# Designing a nanobody against a cyanobacterial DUF4351 protein

The target is a DUF4351 domain-containing protein from Cyanophyceae, possibly a single domain of it: MSSLYFQAELSTILPQQQEGVMEIVTSWMEQGMRQATVSLVQRLLNRRCGGISPELDLAVQQLSTPQLEELSEALLDFTSEADLVAWLNERTEG

The starting nanobody, numbered sequentially like the target: QVQLVESGGGVVQTGDSLMLSCTVSGHISSDDSVGWFRQTPRKQREFVAAISLRSGLKIYGNSVKGRFTVSRDNAKNMVYLRMNSLKPEDTAVYFCAVGTSSSVLEPGPSEYDYWGQGTQVTVSS

Modelled complex:
Amino acid sequence: MSSLYFQAELSTILPQQQEGVMEIVTSWMEQGMRQATVSLVQRLLNRRCGGISPELDLAVQQLSTPQLEELSEALLDFTSEADLVAWLNERTEG
Amino acid sequence: QVQLVESGGGVVQTGDSLMLSCTVSGHISSDDSVGWFRQTPRKQREFVAAISLRSGLKIYGNSVKGRFTVSRDNAKNMVYLRMNSLKPEDTAVYFCAVGTSSSVLEPGPSEYDYWGQGTQVTVSS
């Protein structure tokens, strides 16, 4: 469904309802971008660390988008799963 | 089948530091986690901190973040809670607990199967 088609359908409803729909759509787009970023970061971590445990995969999934972007730069220096744990702990302790 | 004993509690002044210890014995898996909770009269147990025995990954409750540090010594089967910059609001009975969830550290007390007897920490103003 093209964005022009979506915009035309949105215009058929009241302005207050349009605001609510746009907030939902923006939320879905942000969630999709975050999930794509998580997936990419997890792939890079697997290559840098030789695999990561399910516990750490889940911890990475809980990071915000800014944190995932920060992690994507930091992981370039990782050599093991322990480096990921140290990085994560630094952000929870501080 | 798992036994937990807290120690290190006591009476301290506002601003002091204190370290609690939790001795964990019995049938413990590397997949287990150890959590610290605290309780005052008339309140439900509040999550303080937890640590994974396998990886050393840590989580903290919002009220203690930046002041408390959880740590482990797997060789001694010990988990520690170092409490810095103590406030009167930190006065409580502190408990350690073992959870068998291997996937995610959990702040909820219902995710912990075995509990210690507790140690009193009192912070005077």

All structures here are modeled, so every effect on binding is a prediction rather than a measurement.

## K58T and S101R

The nanobody's Lys58, in CDR2, rests against target Asn89, hydrogen-bonds to it through the backbone and forms a salt bridge with target Glu93. Ser101 in CDR3 has no lasting contact. What happens with threonine at 58 and arginine at 101?

Predicted affinity falls relative to the parent, the best design so far. Thr58 hydrogen-bonds to the target's Asn89 and Thr92, but the salt bridge disappears, as does a hydrogen bond from the nanobody's Tyr60 to Glu93. Arg101 finds no partner. Releasing Glu93 may cost more than the new bonds return.

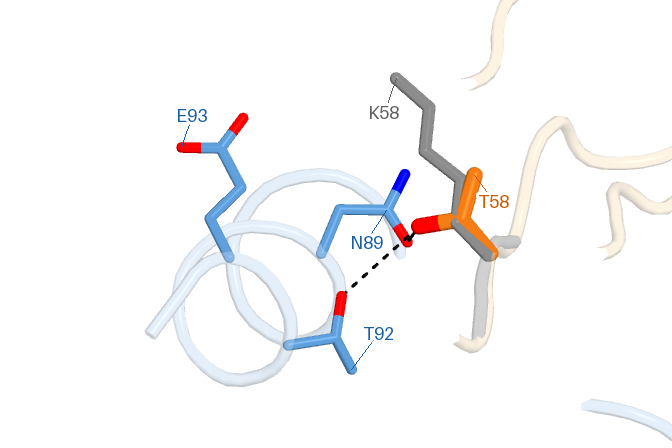
K58T beside target Asn89, Thr92 and Glu93, with the old side chain gray, the new one orange and target residues blue. Dashes in these pictures mark polar contacts in a single prediction; the text goes by what most predictions agree on, which may be fewer bonds.

## G56M and L57I

In CDR2, Gly56 makes a backbone hydrogen bond to target Asn89, and Leu57 nestles against target Glu55, Leu56 and Leu88. Is there room for methionine and isoleucine?

Predicted affinity falls sharply, and no reliable binding arrangement emerges. Glycine allows backbone shapes that other residues resist, and isoleucine branches closer to the backbone than leucine, so either replacement could distort the loop.

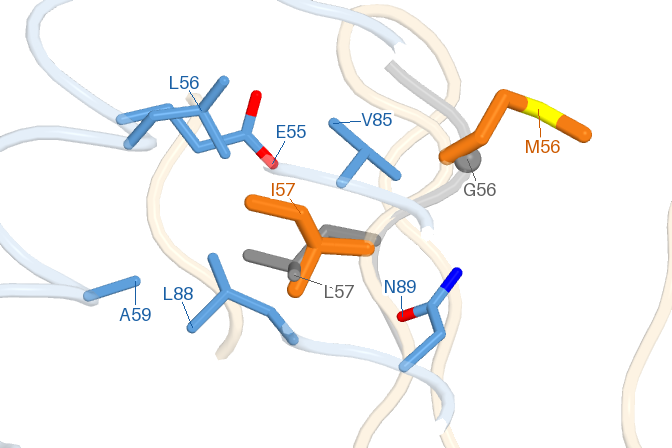
G56M and L57I overlaid on the parent's pose, near target Glu55, Leu56, Leu88 and Asn89.

## K58T and E106R

The nanobody's Lys58 engages target Asn89 and Glu93, while Glu106 in CDR3 has no regular partner. How does threonine at 58 fare alongside a charge reversal at 106?

This candidate is predicted to diminish binding greatly and cannot be placed with confidence. Threonine cannot form a salt bridge, but the contacts do not explain why this pairing does so much worse than the earlier one.

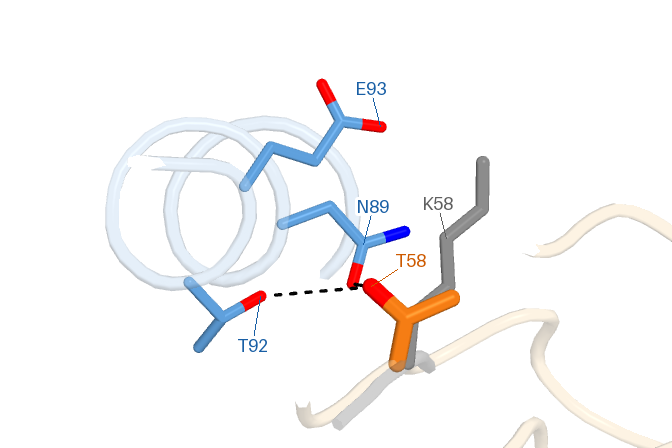
K58T with target Asn89, Thr92 and Glu93.

## L57V and L105I

The nanobody's Leu57 lies against target Glu55, Leu56 and Leu88, whereas Leu105 in CDR3 makes no consistent contact. Do two conservative replacements matter?

Predicted affinity falls steeply, and the docking becomes uncertain. Valine is shorter and branches earlier than leucine, so it may fit the target's hydrophobic patch poorly, though Ile105 could also contribute.

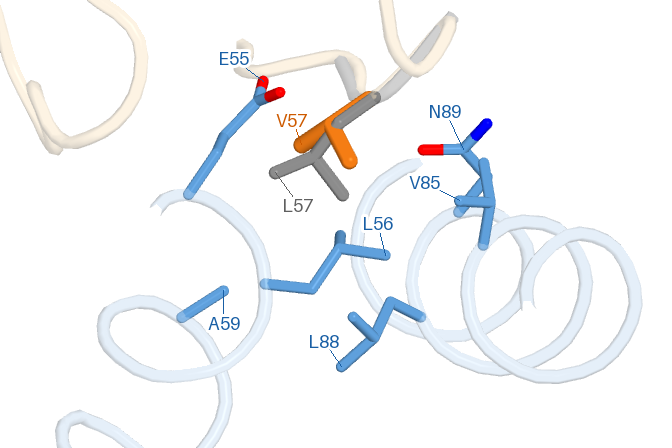
L57V placed on the parent's pose, near target Glu55, Leu56 and Leu88.

## S55R and G56A

The nanobody's Ser55 hydrogen-bonds to target Glu55, and Gly56 bonds through its backbone to target Asn89. Could arginine pair with the glutamate while alanine adds a methyl group next door?

The pair is predicted to diminish binding severely, leaving no dependable model of the complex. Despite its complementary charge, arginine may be too long for serine's place, and even alanine may strain the loop.

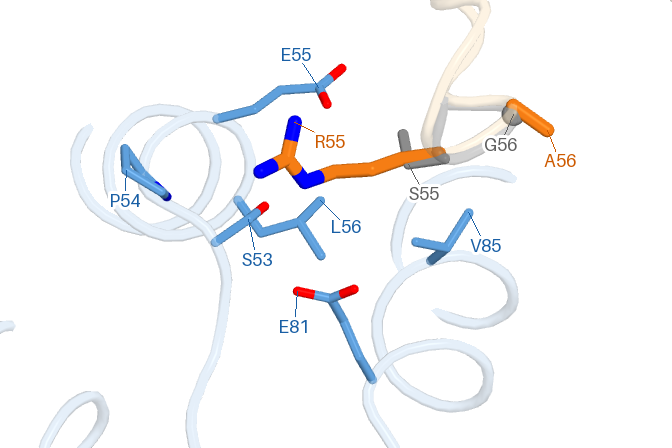
S55R and G56A superimposed on the parent's pose, near target Ser53, Glu55, Leu56 and Val85.

## K58N and V104Q

The nanobody's Lys58 contacts target Asn89 and Glu93, and Val104 in CDR3 leans on target Leu58. What do two neutral amides offer?

Predicted affinity falls. Asn58 hydrogen-bonds to target Asn89 and Thr92, but the nanobody loses both the salt bridge and Tyr60's bond to Glu93. Gln104 only grazes target Leu58 and Gln62. Losing the charge pair and loosening a hydrophobic contact are both plausible costs.

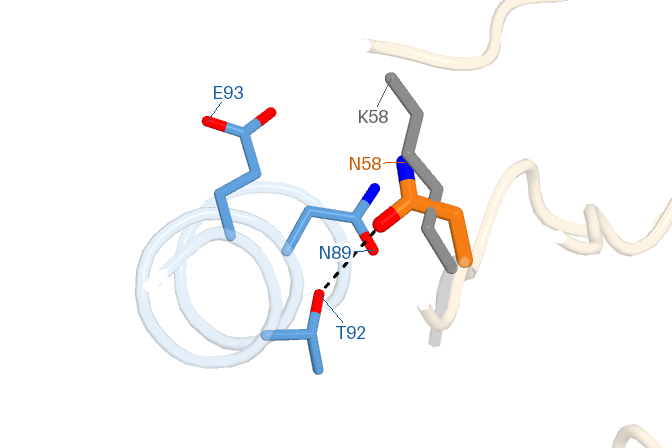
K58N next to target Asn89, Thr92 and Glu93.

## R54Q and S103R

Arg54 in CDR2 just brushes target Ser53, and Ser103 in CDR3 has no stable contact. Are such peripheral positions free to change?

This candidate is predicted to diminish binding drastically, with no convincing placement on the target. The parent's sparse contacts at these positions do not explain the result.

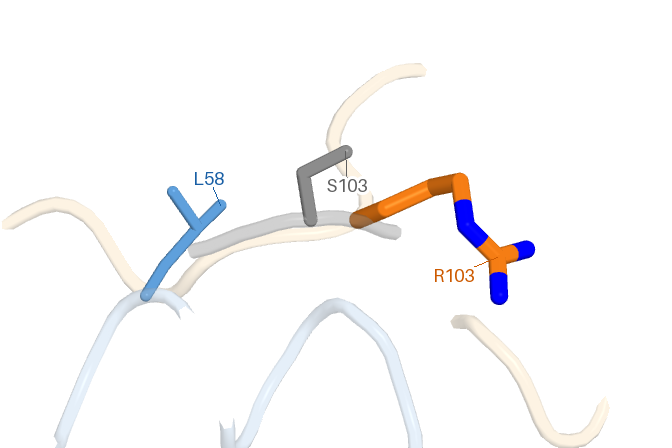
S103R laid onto the parent's pose, with target Leu58.

## S52N and L57M

Ser52 in CDR2 hydrogen-bonds to target Glu55, and the nanobody's Leu57 fits against target Glu55, Leu56 and Leu88. Is it enough to keep one polar and the other hydrophobic?

Predicted affinity falls a long way, and the nanobody's position is unresolved. As with isoleucine and valine, methionine may lack the shape that suits leucine's site, although Asn52 could share the blame.

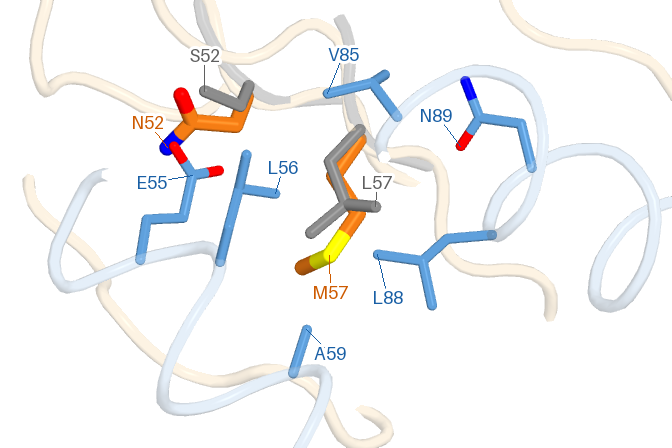
S52N and L57M overlaid on the parent's pose, near target Glu55, Leu56 and Leu88.

## G56K and V104A

The nanobody's Gly56 bonds through its backbone to target Asn89, and Val104 touches target Leu58. What follows from enlarging the first and trimming the second?

These replacements are predicted to diminish binding heavily, and no trustworthy complex results. Lysine may strain or crowd the glycine position, while alanine offers the target's leucine less hydrophobic surface.

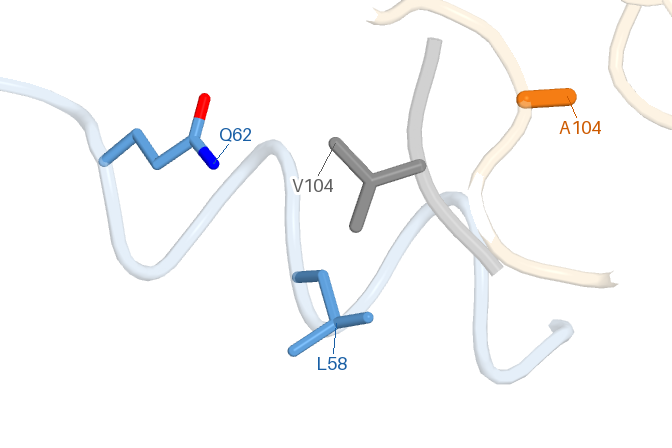
V104A set on the parent's pose, near target Leu58 and Gln62.

## S102N and S103V

In CDR3, Ser102 lightly touches target Glu55 and Ser103 has no lasting partner. What do asparagine and valine bring?

Predicted affinity rises, and this candidate becomes the parent. Asn102 settles against Glu55, Val103 makes a backbone hydrogen bond to it, and the nanobody's Val104 now reaches it too. Valine's restricted backbone may help hold the loop against the target helix, but the two replacements share the credit.

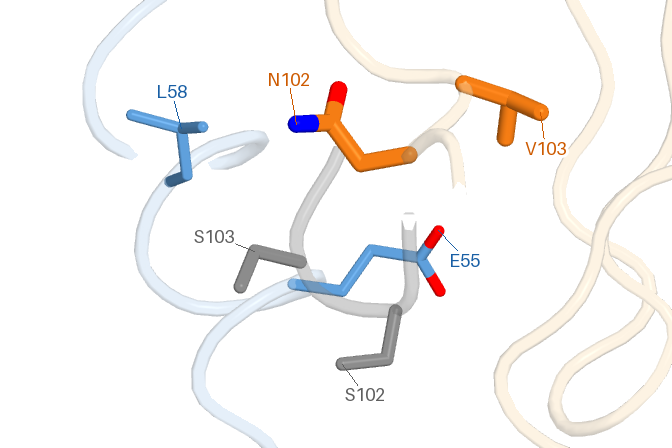
S102N and S103V near target Glu55 and Leu58, with the old nanobody laid onto the new pose.

## K58T and V103S

In the new parent, Lys58 still engages target Asn89 and Glu93, and Val103 bonds through its backbone to target Glu55. What if threonine takes position 58 while serine returns to 103?

Predicted affinity falls sharply. Thr58 again bonds to target Asn89 and Thr92, while the salt bridge and Tyr60's bond to Glu93 vanish. Ser103 touches Glu55 without the backbone bond. Weakening both loops together may explain the size of the drop.

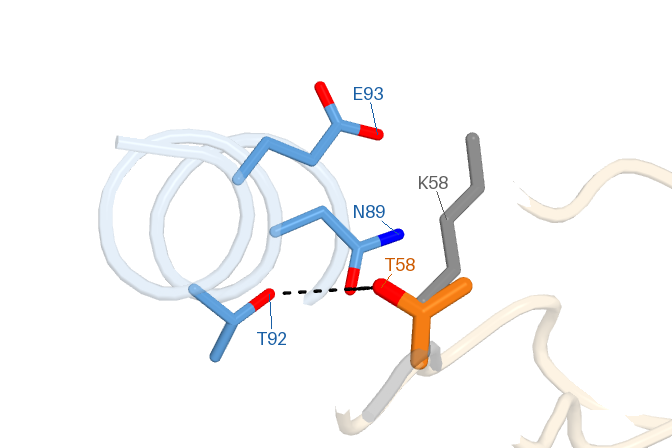
K58T alongside target Asn89, Thr92 and Glu93.

## N102Q and V103Y

The nanobody's Asn102 rests on target Glu55, and Val103 makes a backbone bond to it. Would larger side chains cover that glutamate more fully?

The candidate is predicted to diminish binding. Gln102 has no persistent contact, Tyr103 touches Glu55 without the backbone bond, and the nanobody's Val104 loses contact with target Glu55 and Ala59. The extra bulk probably shifts the loop on the helix.

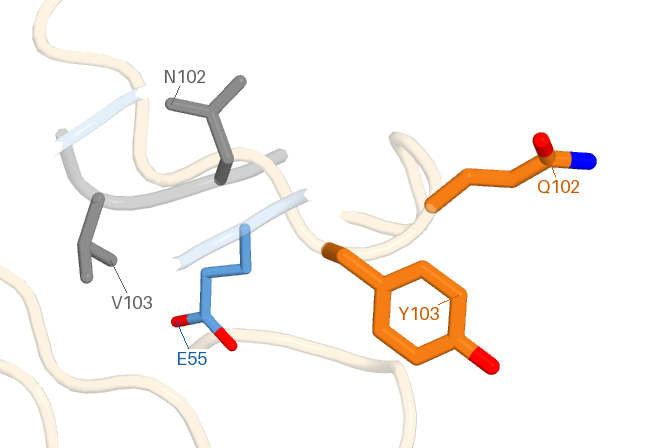
N102Q and V103Y beside target Glu55, with the old nanobody laid onto the new pose.

## S55Q and K58R

The nanobody's Ser55 hydrogen-bonds to target Glu55, and Lys58 meets target Asn89 and Glu93. Can glutamine and arginine, which offer similar chemistry, stand in?

Predicted affinity falls steeply, with no well-defined docking. Glutamine, like arginine earlier, may be too long at position 55. Arg58 keeps the positive charge, so charge alone does not secure this candidate.

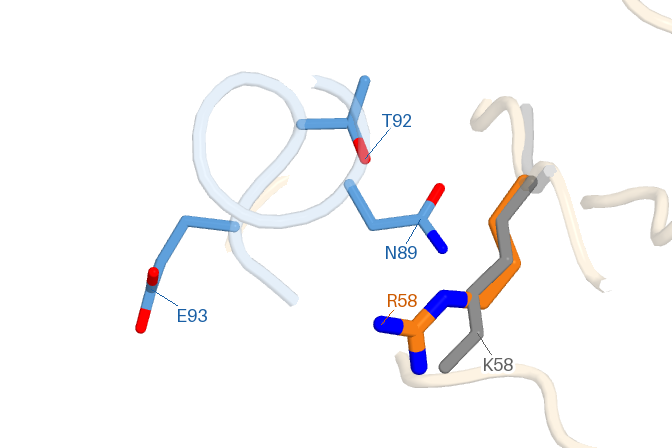
K58R with target Asn89, Thr92 and Glu93.

## S52K and V104L

The nanobody's Ser52 hydrogen-bonds to target Glu55, and Val104 sits against target Glu55, Leu58, Ala59 and Gln62. How do a positive charge and a larger hydrophobic group fare?

Together they are predicted to diminish binding greatly, and the modeled placement is unreliable. Leucine may overfill valine's site. Whether Lys52 could pair with the glutamate remains unknown.

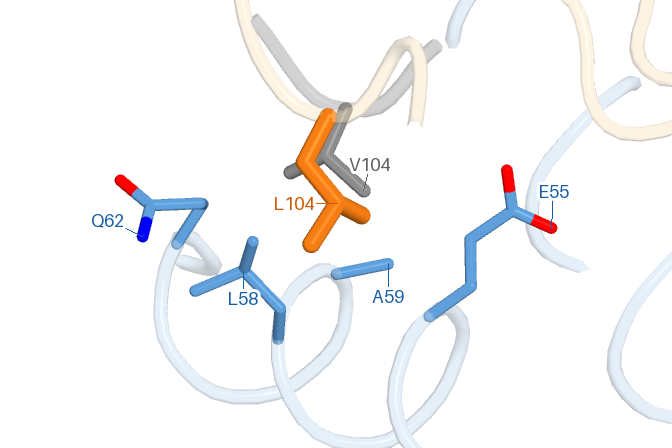
V104L superimposed on the parent's pose, among target Glu55, Leu58, Ala59 and Gln62.

## S52Y and L105R

The nanobody's Ser52 hydrogen-bonds to target Glu55, while Leu105 skims target Gln62. What comes of an aromatic ring at 52 and arginine at 105?

The pair is predicted to boost binding and is carried forward as the parent. Tyr52 lies against Glu55 in place of serine's hydrogen bond, Arg105 only skims Gln62, and the nanobody's Val103 loses its backbone bond to Glu55. The ring's broad surface may outweigh the lost bonds, though a contribution from Arg105 cannot be excluded.

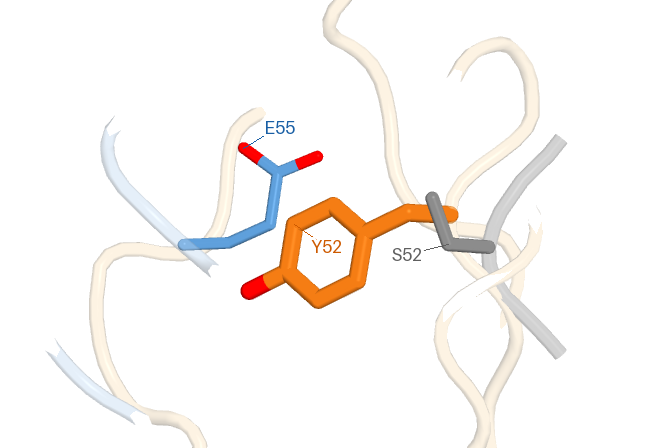
S52Y beside target Glu55.

## L57I and N102V

The nanobody's Leu57 still contacts target Glu55, Leu56 and Leu88, while Asn102 now only brushes target Leu58. Does this parent accommodate isoleucine and valine there?

Predicted affinity falls sharply, and no credible arrangement is found, so the parent stays. This matches every other candidate lacking Leu57, suggesting that its shape matters, though it is never replaced alone.

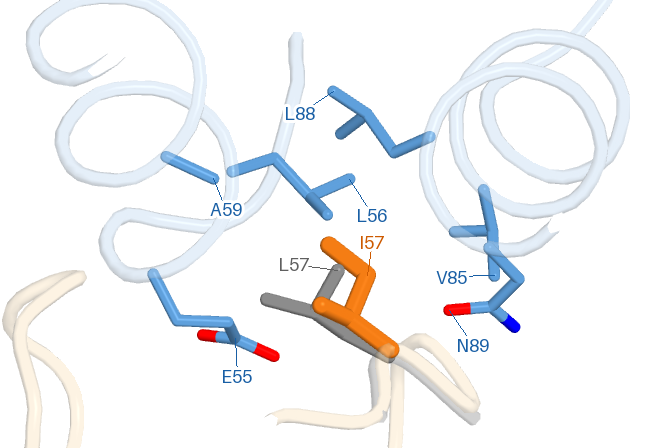
L57I overlaid on the parent's pose, near target Glu55, Leu56 and Leu88.

## What this target asks of a binder

The best design carries S52Y, S102N, S103V and L105R. Its predicted affinity is far above that of the starting nanobody, and its interface is modeled with moderate confidence.

Its sequence is: QVQLVESGGGVVQTGDSLMLSCTVSGHISSDDSVGWFRQTPRKQREFVAAIYLRSGLKIYGNSVKGRFTVSRDNAKNMVYLRMNSLKPEDTAVYFCAVGTSNVVREPGPSEYDYWGQGTQVTVSS

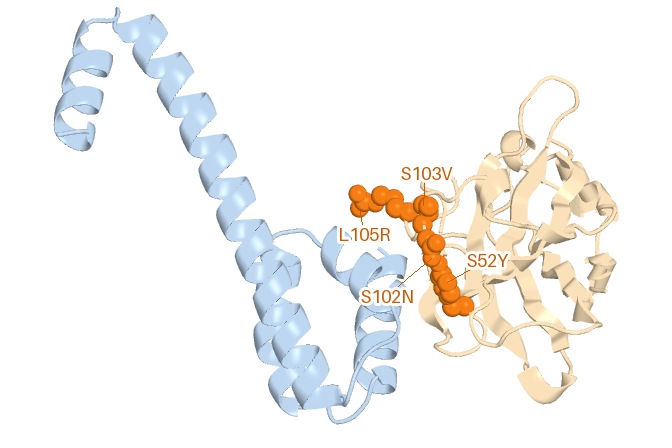
The whole final complex, with the target pale blue, the nanobody pale orange and side chains that differ from the start as orange spheres.

The predictions favor surrounding target Glu55 with the nanobody's aromatic Tyr52, small hydrogen-bonding Ser55, and hydrophobic Leu57 and Val104. Leu57 also covers target Leu56 and Leu88, while Val104 meets target Leu58 and Ala59. Asn102 with Val103 is the favored pairing in CDR3, and Arg105 accompanies a predicted gain despite little contact.

At target Asn89, the predictions favor keeping the nanobody's Gly56 and Lys58, both of which bond through the backbone, with framework Tyr60 and Lys65 resting on target Thr92. The bonds to target Glu93 are absent from the best design, so the salt bridge may not be the whole reason to keep lysine.

The predictions disfavor any side chain tried at nanobody position 56, long residues at 55, bulky ones at 103, and substitutes for Leu57, Lys58 or Val104, even chemically similar ones. Because all replacements come in pairs, these preferences are inferences from recurring patterns rather than isolated effects.